Editing a minibinder against a Bacillus weihaiensis copper-binding protein

The target was the four-helix bundle copper-binding protein from Bacillus weihaiensis.

Target sequence: MYTKAYKEEWNVNHQQIQECIQACIEAMTASNACYSACLEEDHVKEMTECIKLDRECADICRVAITSMQTHSPFMMEICKLCADVCEACAKECDKHPHDHCRKCAEACYRCANLCRNMSA

Starting binder: GDEDLPPEERKRYKAWAKNAIRTFGAMLEGLEERVEKADSPEALEAVRERLASALRAFVEEVKRNVPEKARAKVLRKFARKNGKRIEKIRERV

Predicted structure:
Amino acid sequence: MYTKAYKEEWNVNHQQIQECIQACIEAMTASNACYSACLEEDHVKEMTECIKLDRECADICRVAITSMQTHSPFMMEICKLCADVCEACAKECDKHPHDHCRKCAEACYRCANLCRNMSA
Amino acid sequence: GDEDLPPEERKRYKAWAKNAIRTFGAMLEGLEERVEKADSPEALEAVRERLASALRAFVEEVKRNVPEKARAKVLRKFARKNGKRIEKIRERV
């Protein structure tokens, strides 16, 4: 007895979740790559906060992906934290001129936005 | 404007736009700091390139997430919220 409106709303919600999952995958990937690249910088000590936040961002993105894939009852809280961590990582990465920092910041800002929309 | 859109579609794009515009503002805070700390023409050029790239990415995300009928409204809101800060950065770089 589903109406057409219910089916369409269900399909849209699934698309939103899948887009957020993909953004988290991309942010996790970019954060891990940035982590490794920061360790190779000549002035690695200047990259310390970026390195720390890259690690935090990749880890929370992995948890957020799983929570969305499994429809966790804690999905909204996890996505809210993921959005906060991704934004902090992106802001730190944008302080540095390196290409790997720019790519990471872009991925993490998009991820933060989509995760925040999931937690709304 | 967007009154012809289904209510659920209006609700979704408006939520997306609100968060995307705020997130762009947060990114601008970082770029403003880089401009203030810049010690070379190369550092300012990198900020210029980052801002240009971010603006292009924002437009593409609007196309992806906002129905065509509502894009002008979203872009006007973006310009109102972020435009002054963007111009100040562009003048410096």
């Amino acid at each position: 007895m589903y109406t057409k409106a219910y089916k369409e709303e269900w399909n849209v919600n699934h698309q939103q979740i899948q887009e957020c999952i993909q953004a988290c995958i991309e942010a996790m990937t970019a954060s891990n790559a940035c982590y490794s690249a920061c360790l190779e910088e000549d002035h690695v000590k200047e990259m310390t906060e970026c390195i720390k936040l890259d690690r935090e961002c990749a880890d929370i993105c992995r948890v957020a992906i799983t929570s969305m894939q499994t429809h966790s009852p804690f999905m909204m809280e996890i996505c809210k934290l993921c959005a906060d961590v991704c934004e902090a990582c992106a802001k730190e990465c944008d302080k540095h001129p390196h290409d790997h920092c720019r790519k990471c910041a872009e991925a993490c800002y998009r991820c933060a936005n989509l995760c925040r929309n999931m937690s709304a | 404007g967007d009154e012809d859109l289904p209510p659920e579609e209006r609700k979704r794009y408006k939520a997306w736009a609100k968060n995307a515009i705020r997130t762009f503002g947060a990114m601008l805070e970082g770029l403003e700091e880089r401009v203030e700390k810049a010690d070379s023409p190369e550092a300012l050029e990198a900020v210029r390139e980052r801002l240009a790239s971010a603006l292009r990415a924002f437009v593409e995300e609007v196309k992806r997430n906002v129905p065509e009928k509502a894009r002008a409204k979203v872009l006007r809101k973006f310009a109102r919220k972020n435009g002054k800060r963007i111009e100040k950065i562009r003048e410096r770089v």

All structures and outcomes here were computed, and none was measured in the lab.

The first variant, M27Q, was expected to hurt. It traded a flexible, hydrophobic methionine in the binder's first helix for a neutral amide. Neither version could be placed reliably on the target, so no contacts explained the drop, and the starting design remained the baseline.

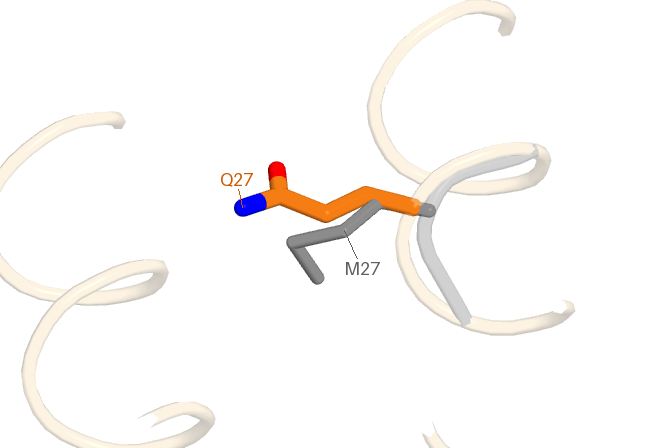
M27Q, with the old binder overlaid on the new pose and no target residue near enough to draw (close-ups show old side chains gray, new ones orange and target residues blue). Throughout, dashed lines are the polar contacts of just the one model drawn; the description keeps to bonds found in a majority of the models.

R50Q, in the binder's second helix, was predicted to diminish binding. Glutamine can still hydrogen bond but lacks arginine's charge and reach. The binding position stayed uncertain, leaving the cause unclear, and Arg50 was retained.

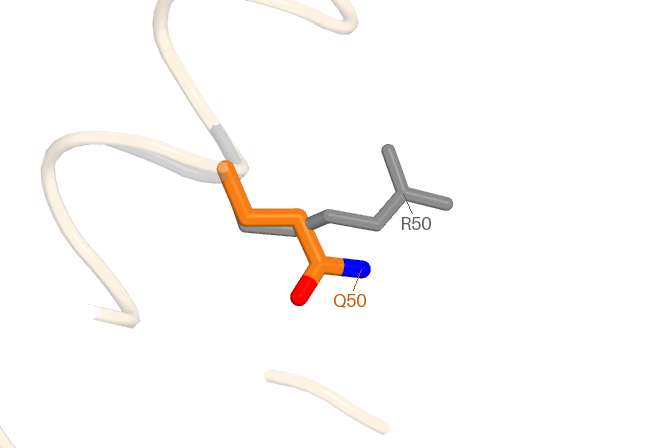
R50Q, with the old binder overlaid on the new pose and no target residue within drawing range.

E61D was expected to make little difference. The shorter acid, also on the second helix, formed a salt bridge with the target's Arg110. The baseline offered no dependable pose for comparison, so Glu61 may have been just as capable, and it stayed.

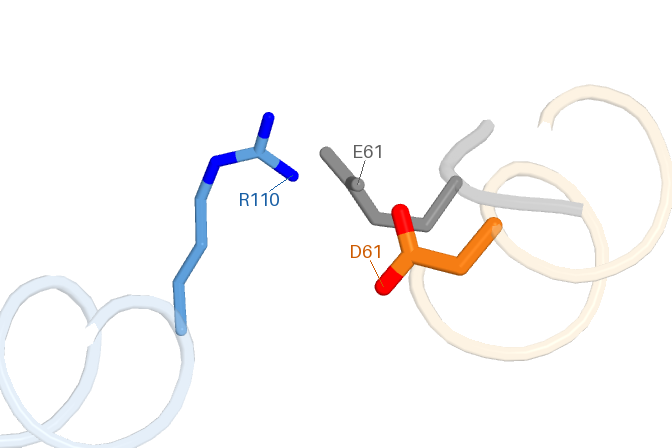
E61D beside the target's Arg110.

With R64M, predicted binding was about the same. One helical turn past position 61, the uncharged methionine found no lasting partner on the target, and the edit was dropped.

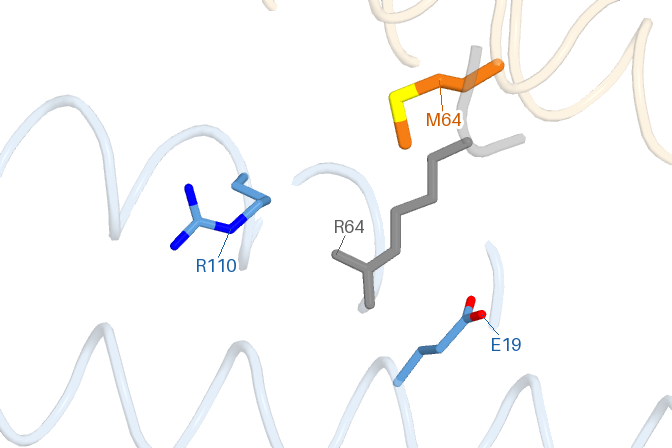
R64M with the target's Glu19 and Arg110.

K14L also came out roughly neutral in the predictions and was not kept. Leucine suits a helix, but at this spot in the first one it made no consistent target contact, which suggested that the position lay outside the interface.

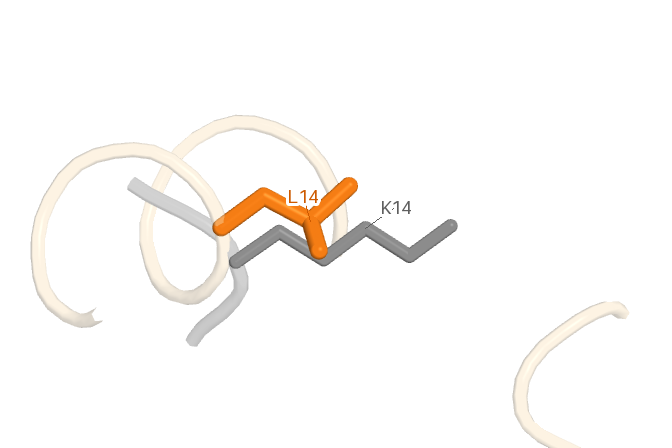
K14L, with no target residue close enough to show.

N19Q was expected neither to help nor to hurt. Lengthening this first-helix amide by a methylene left it resting against the target's Arg116 and Asn117. That contact brought no evident advantage, so the binder kept Asn19.

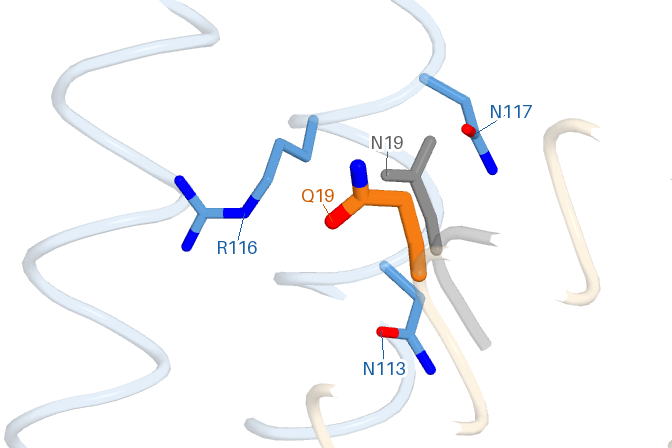
N19Q with the target's Asn113, Arg116 and Asn117.

For E29D, the prediction was again essentially unchanged. Asp29, on the first helix, paired with the target's Lys91, but the original glutamate carried the same charge and might have served equally well. The baseline stood.

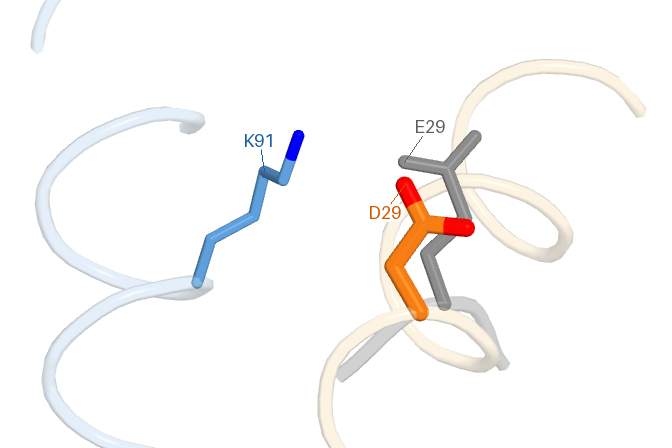
E29D next to the target's Lys91.

R50N was expected to hurt. Like the earlier variant at this position, it had no trustworthy pose to interpret. Both amides falling short hinted that arginine's charge or length mattered, and Arg50 stayed.

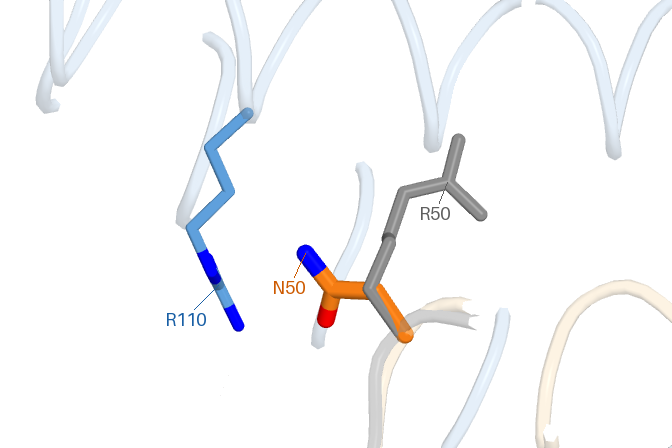
R50N, with the old binder overlaid on the new pose and the target's Arg110 drawn.

M27R was predicted to boost binding, and it became the new baseline. Where the methionine version had no settled position, Arg27 lay against the target's Asp94 and Tyr109 and formed salt bridges with Asp94 and Glu106. Arginine probably suited this patch because its long stem could rest on the aromatic ring while its charged tip reached the acids. Neither methionine nor glutamine could supply that charge.

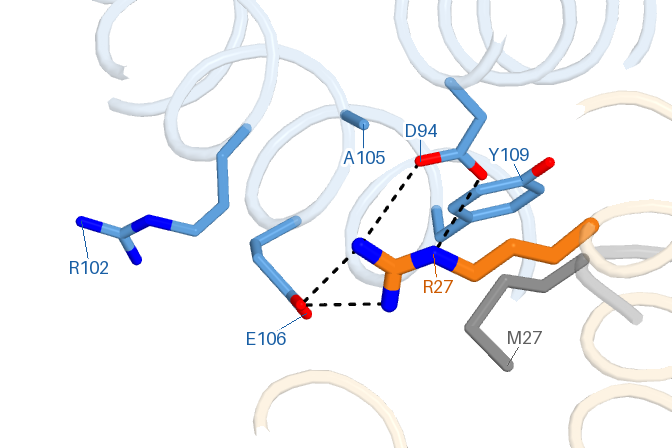
M27R among the target's Asp94, Arg102, Ala105, Glu106 and Tyr109.

G30D was expected to hurt badly and was discarded. Gly30, about a turn beyond Arg27, had only grazed the target's Asp94 and Lys95, and with aspartate there the binder could no longer be placed reliably. Putting a carboxylate so near the target's Asp94 plausibly caused repulsion, despite the neighboring lysine.

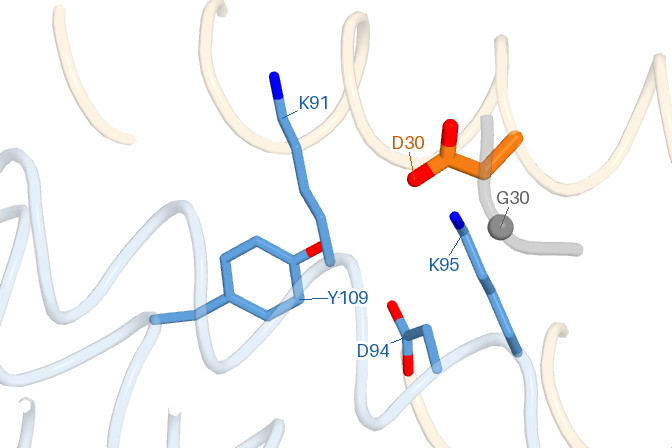
G30D with the target's Lys91, Asp94, Lys95 and Tyr109.

Reversing a charge with R64E was predicted to diminish binding. The binder's Arg64 had sat close to the target's like-charged Arg110, so an acid might have seemed a natural fit, yet the pose became uncertain. The contacts did not account for this, and Arg64 remained.

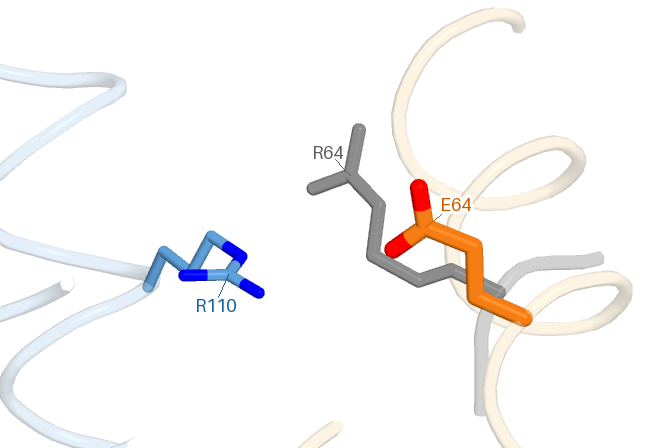
R64E near the target's Arg110.

G30V was expected to help greatly. In place of glycine's glancing contact, valine nestled against the target's Lys91, Asp94 and Lys95. Lysine stems are hydrocarbon, so a compact nonpolar group could plausibly fill the gap there without the charge that aspartate had brought.

Other contacts shifted too. The binder's Arg12 gained a backbone hydrogen bond to the target's Asn117, and its Ser53 and Ala57 met the target's Arg102 and Glu106, respectively. Meanwhile, the binder's Asn19 lost its hydrogen bond to Asn117, Glu29 lost its salt bridge to Lys91, and Arg27 stopped packing against Asp94. The benefit may therefore have included a small reseating of the binder. This variant became the baseline.

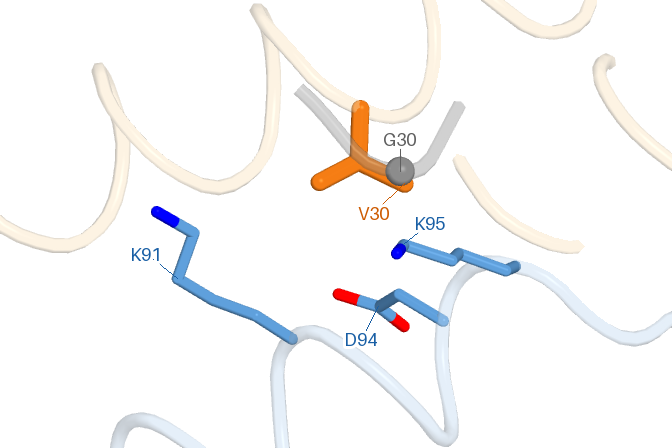
G30V with the target's Lys91, Asp94 and Lys95.

R50Y was expected to hurt. Arg50 had hydrogen bonded to the target backbone at Cys93, Asp94 and His96, where a helix runs into a loop, while forming a salt bridge with Asp94 and leaning on Arg102. Tyrosine touched Asp94 and Arg102 and hydrogen bonded to Asp94, but gave up the backbone bonds and the charge pairing. The contacts made by the binder's Ser53 and Ala57 also disappeared. Arginine's charged, multi-donor tip seemed to be what counted, which would fit the glutamine and asparagine results too, and it was retained.

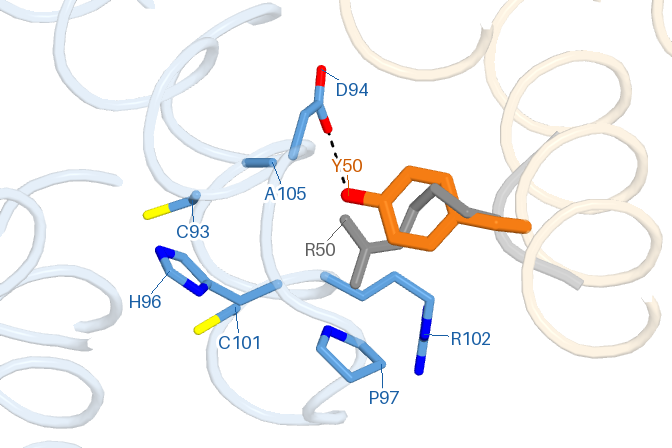
R50Y with the target's Cys93, Asp94, His96, Pro97, Cys101, Arg102 and Ala105.

R64W left predicted binding about level and was not adopted. Tryptophan removed the like-charge pairing with the target's Arg110 but, like methionine, made no stable contact of its own. Elsewhere, the binder's Arg27 regained its packing against Asp94 and Ala57 lost touch with Glu106. The apparent repulsion at position 64 probably cost little.

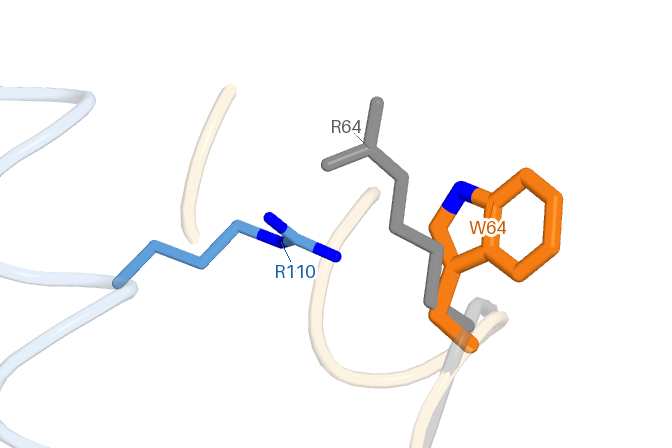
R64W near the target's Arg110.

R12Y was predicted to boost binding and was carried into the baseline. Early in the first helix, Arg12 had lain against the target's Val12 and Gln16. Tyr12 gave up Val12, kept Gln16 and the backbone hydrogen bond to Asn117, and added packing against Asn117. A flat ring may have fitted these neutral amides better than a flexible, charged chain. The binder's Arg27 also recovered its packing against Asp94, while Ser53 lost contact with Arg102.

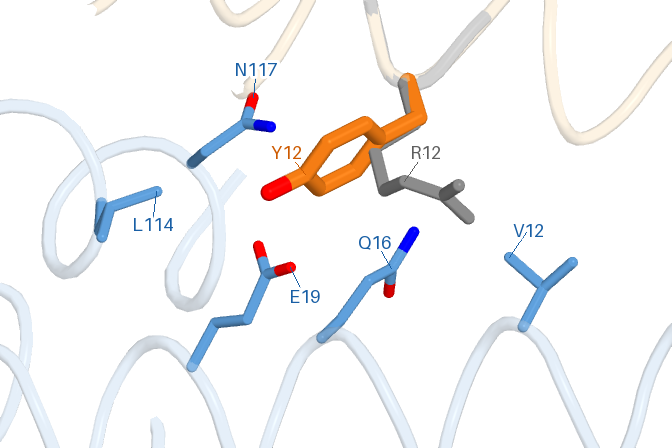
R12Y with the target's Val12, Gln16, Glu19, Leu114 and Asn117.

R27I was expected to hurt severely and was rejected. Arg27's salt bridges to the target's Asp94 and Glu106 vanished, along with its contact with Tyr109. The binder adopted a different pose, with Ile27 against the target's hydrophobic Phe74, Ile78 and Leu81. The charged anchor had apparently helped hold the original arrangement, and the greasy contacts did not make up for it.

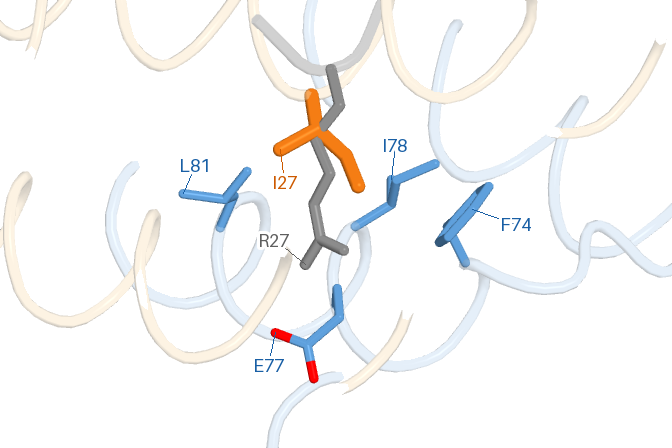
R27I, with the old binder overlaid on the new pose and the target's Phe74, Glu77, Ile78 and Leu81 drawn.

The best design overall combined M27R, G30V and R12Y. It was predicted to bind far better than the start, with a confidently modelled interface.

Final binder: GDEDLPPEERKYYKAWAKNAIRTFGARLEVLEERVEKADSPEALEAVRERLASALRAFVEEVKRNVPEKARAKVLRKFARKNGKRIEKIRERV

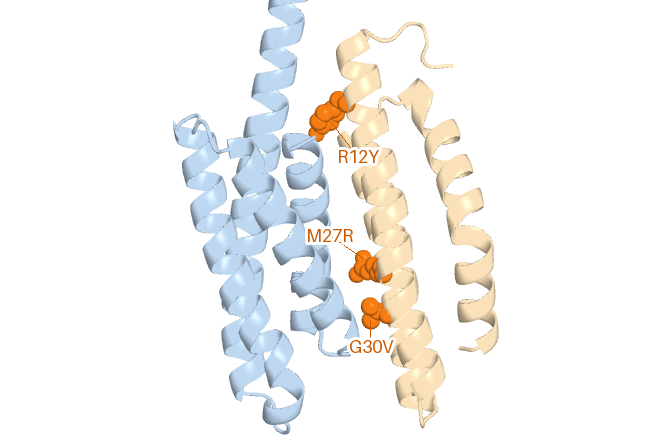
The final complex, with the target pale blue, the binder pale orange and side chains that differ from the start as orange spheres.

For this target, the predictions favored a binder built around the target's Asp94. That meant arginine at binder position 27 to bridge Asp94 and Glu106 alongside Tyr109, and arginine at 50 to engage Asp94 and the nearby backbone. They also favored a compact nonpolar valine at 30, against Lys91, Asp94 and Lys95, and tyrosine at 12, against Gln16 and Asn117.

Supporting contacts in the model ran from the binder's Arg22 to Glu87, Thr23 to Tyr109 and Asn113, Arg34 to Asp94 and Lys95, and Glu61 to Arg110, though no variant tested removing them. The edits tried at binder positions 14, 19, 29, 61 and 64 offered no predicted gain. The changes to avoid, by these predictions, were uncharged replacements for Arg27 or Arg50 and an acid at position 30 or 64.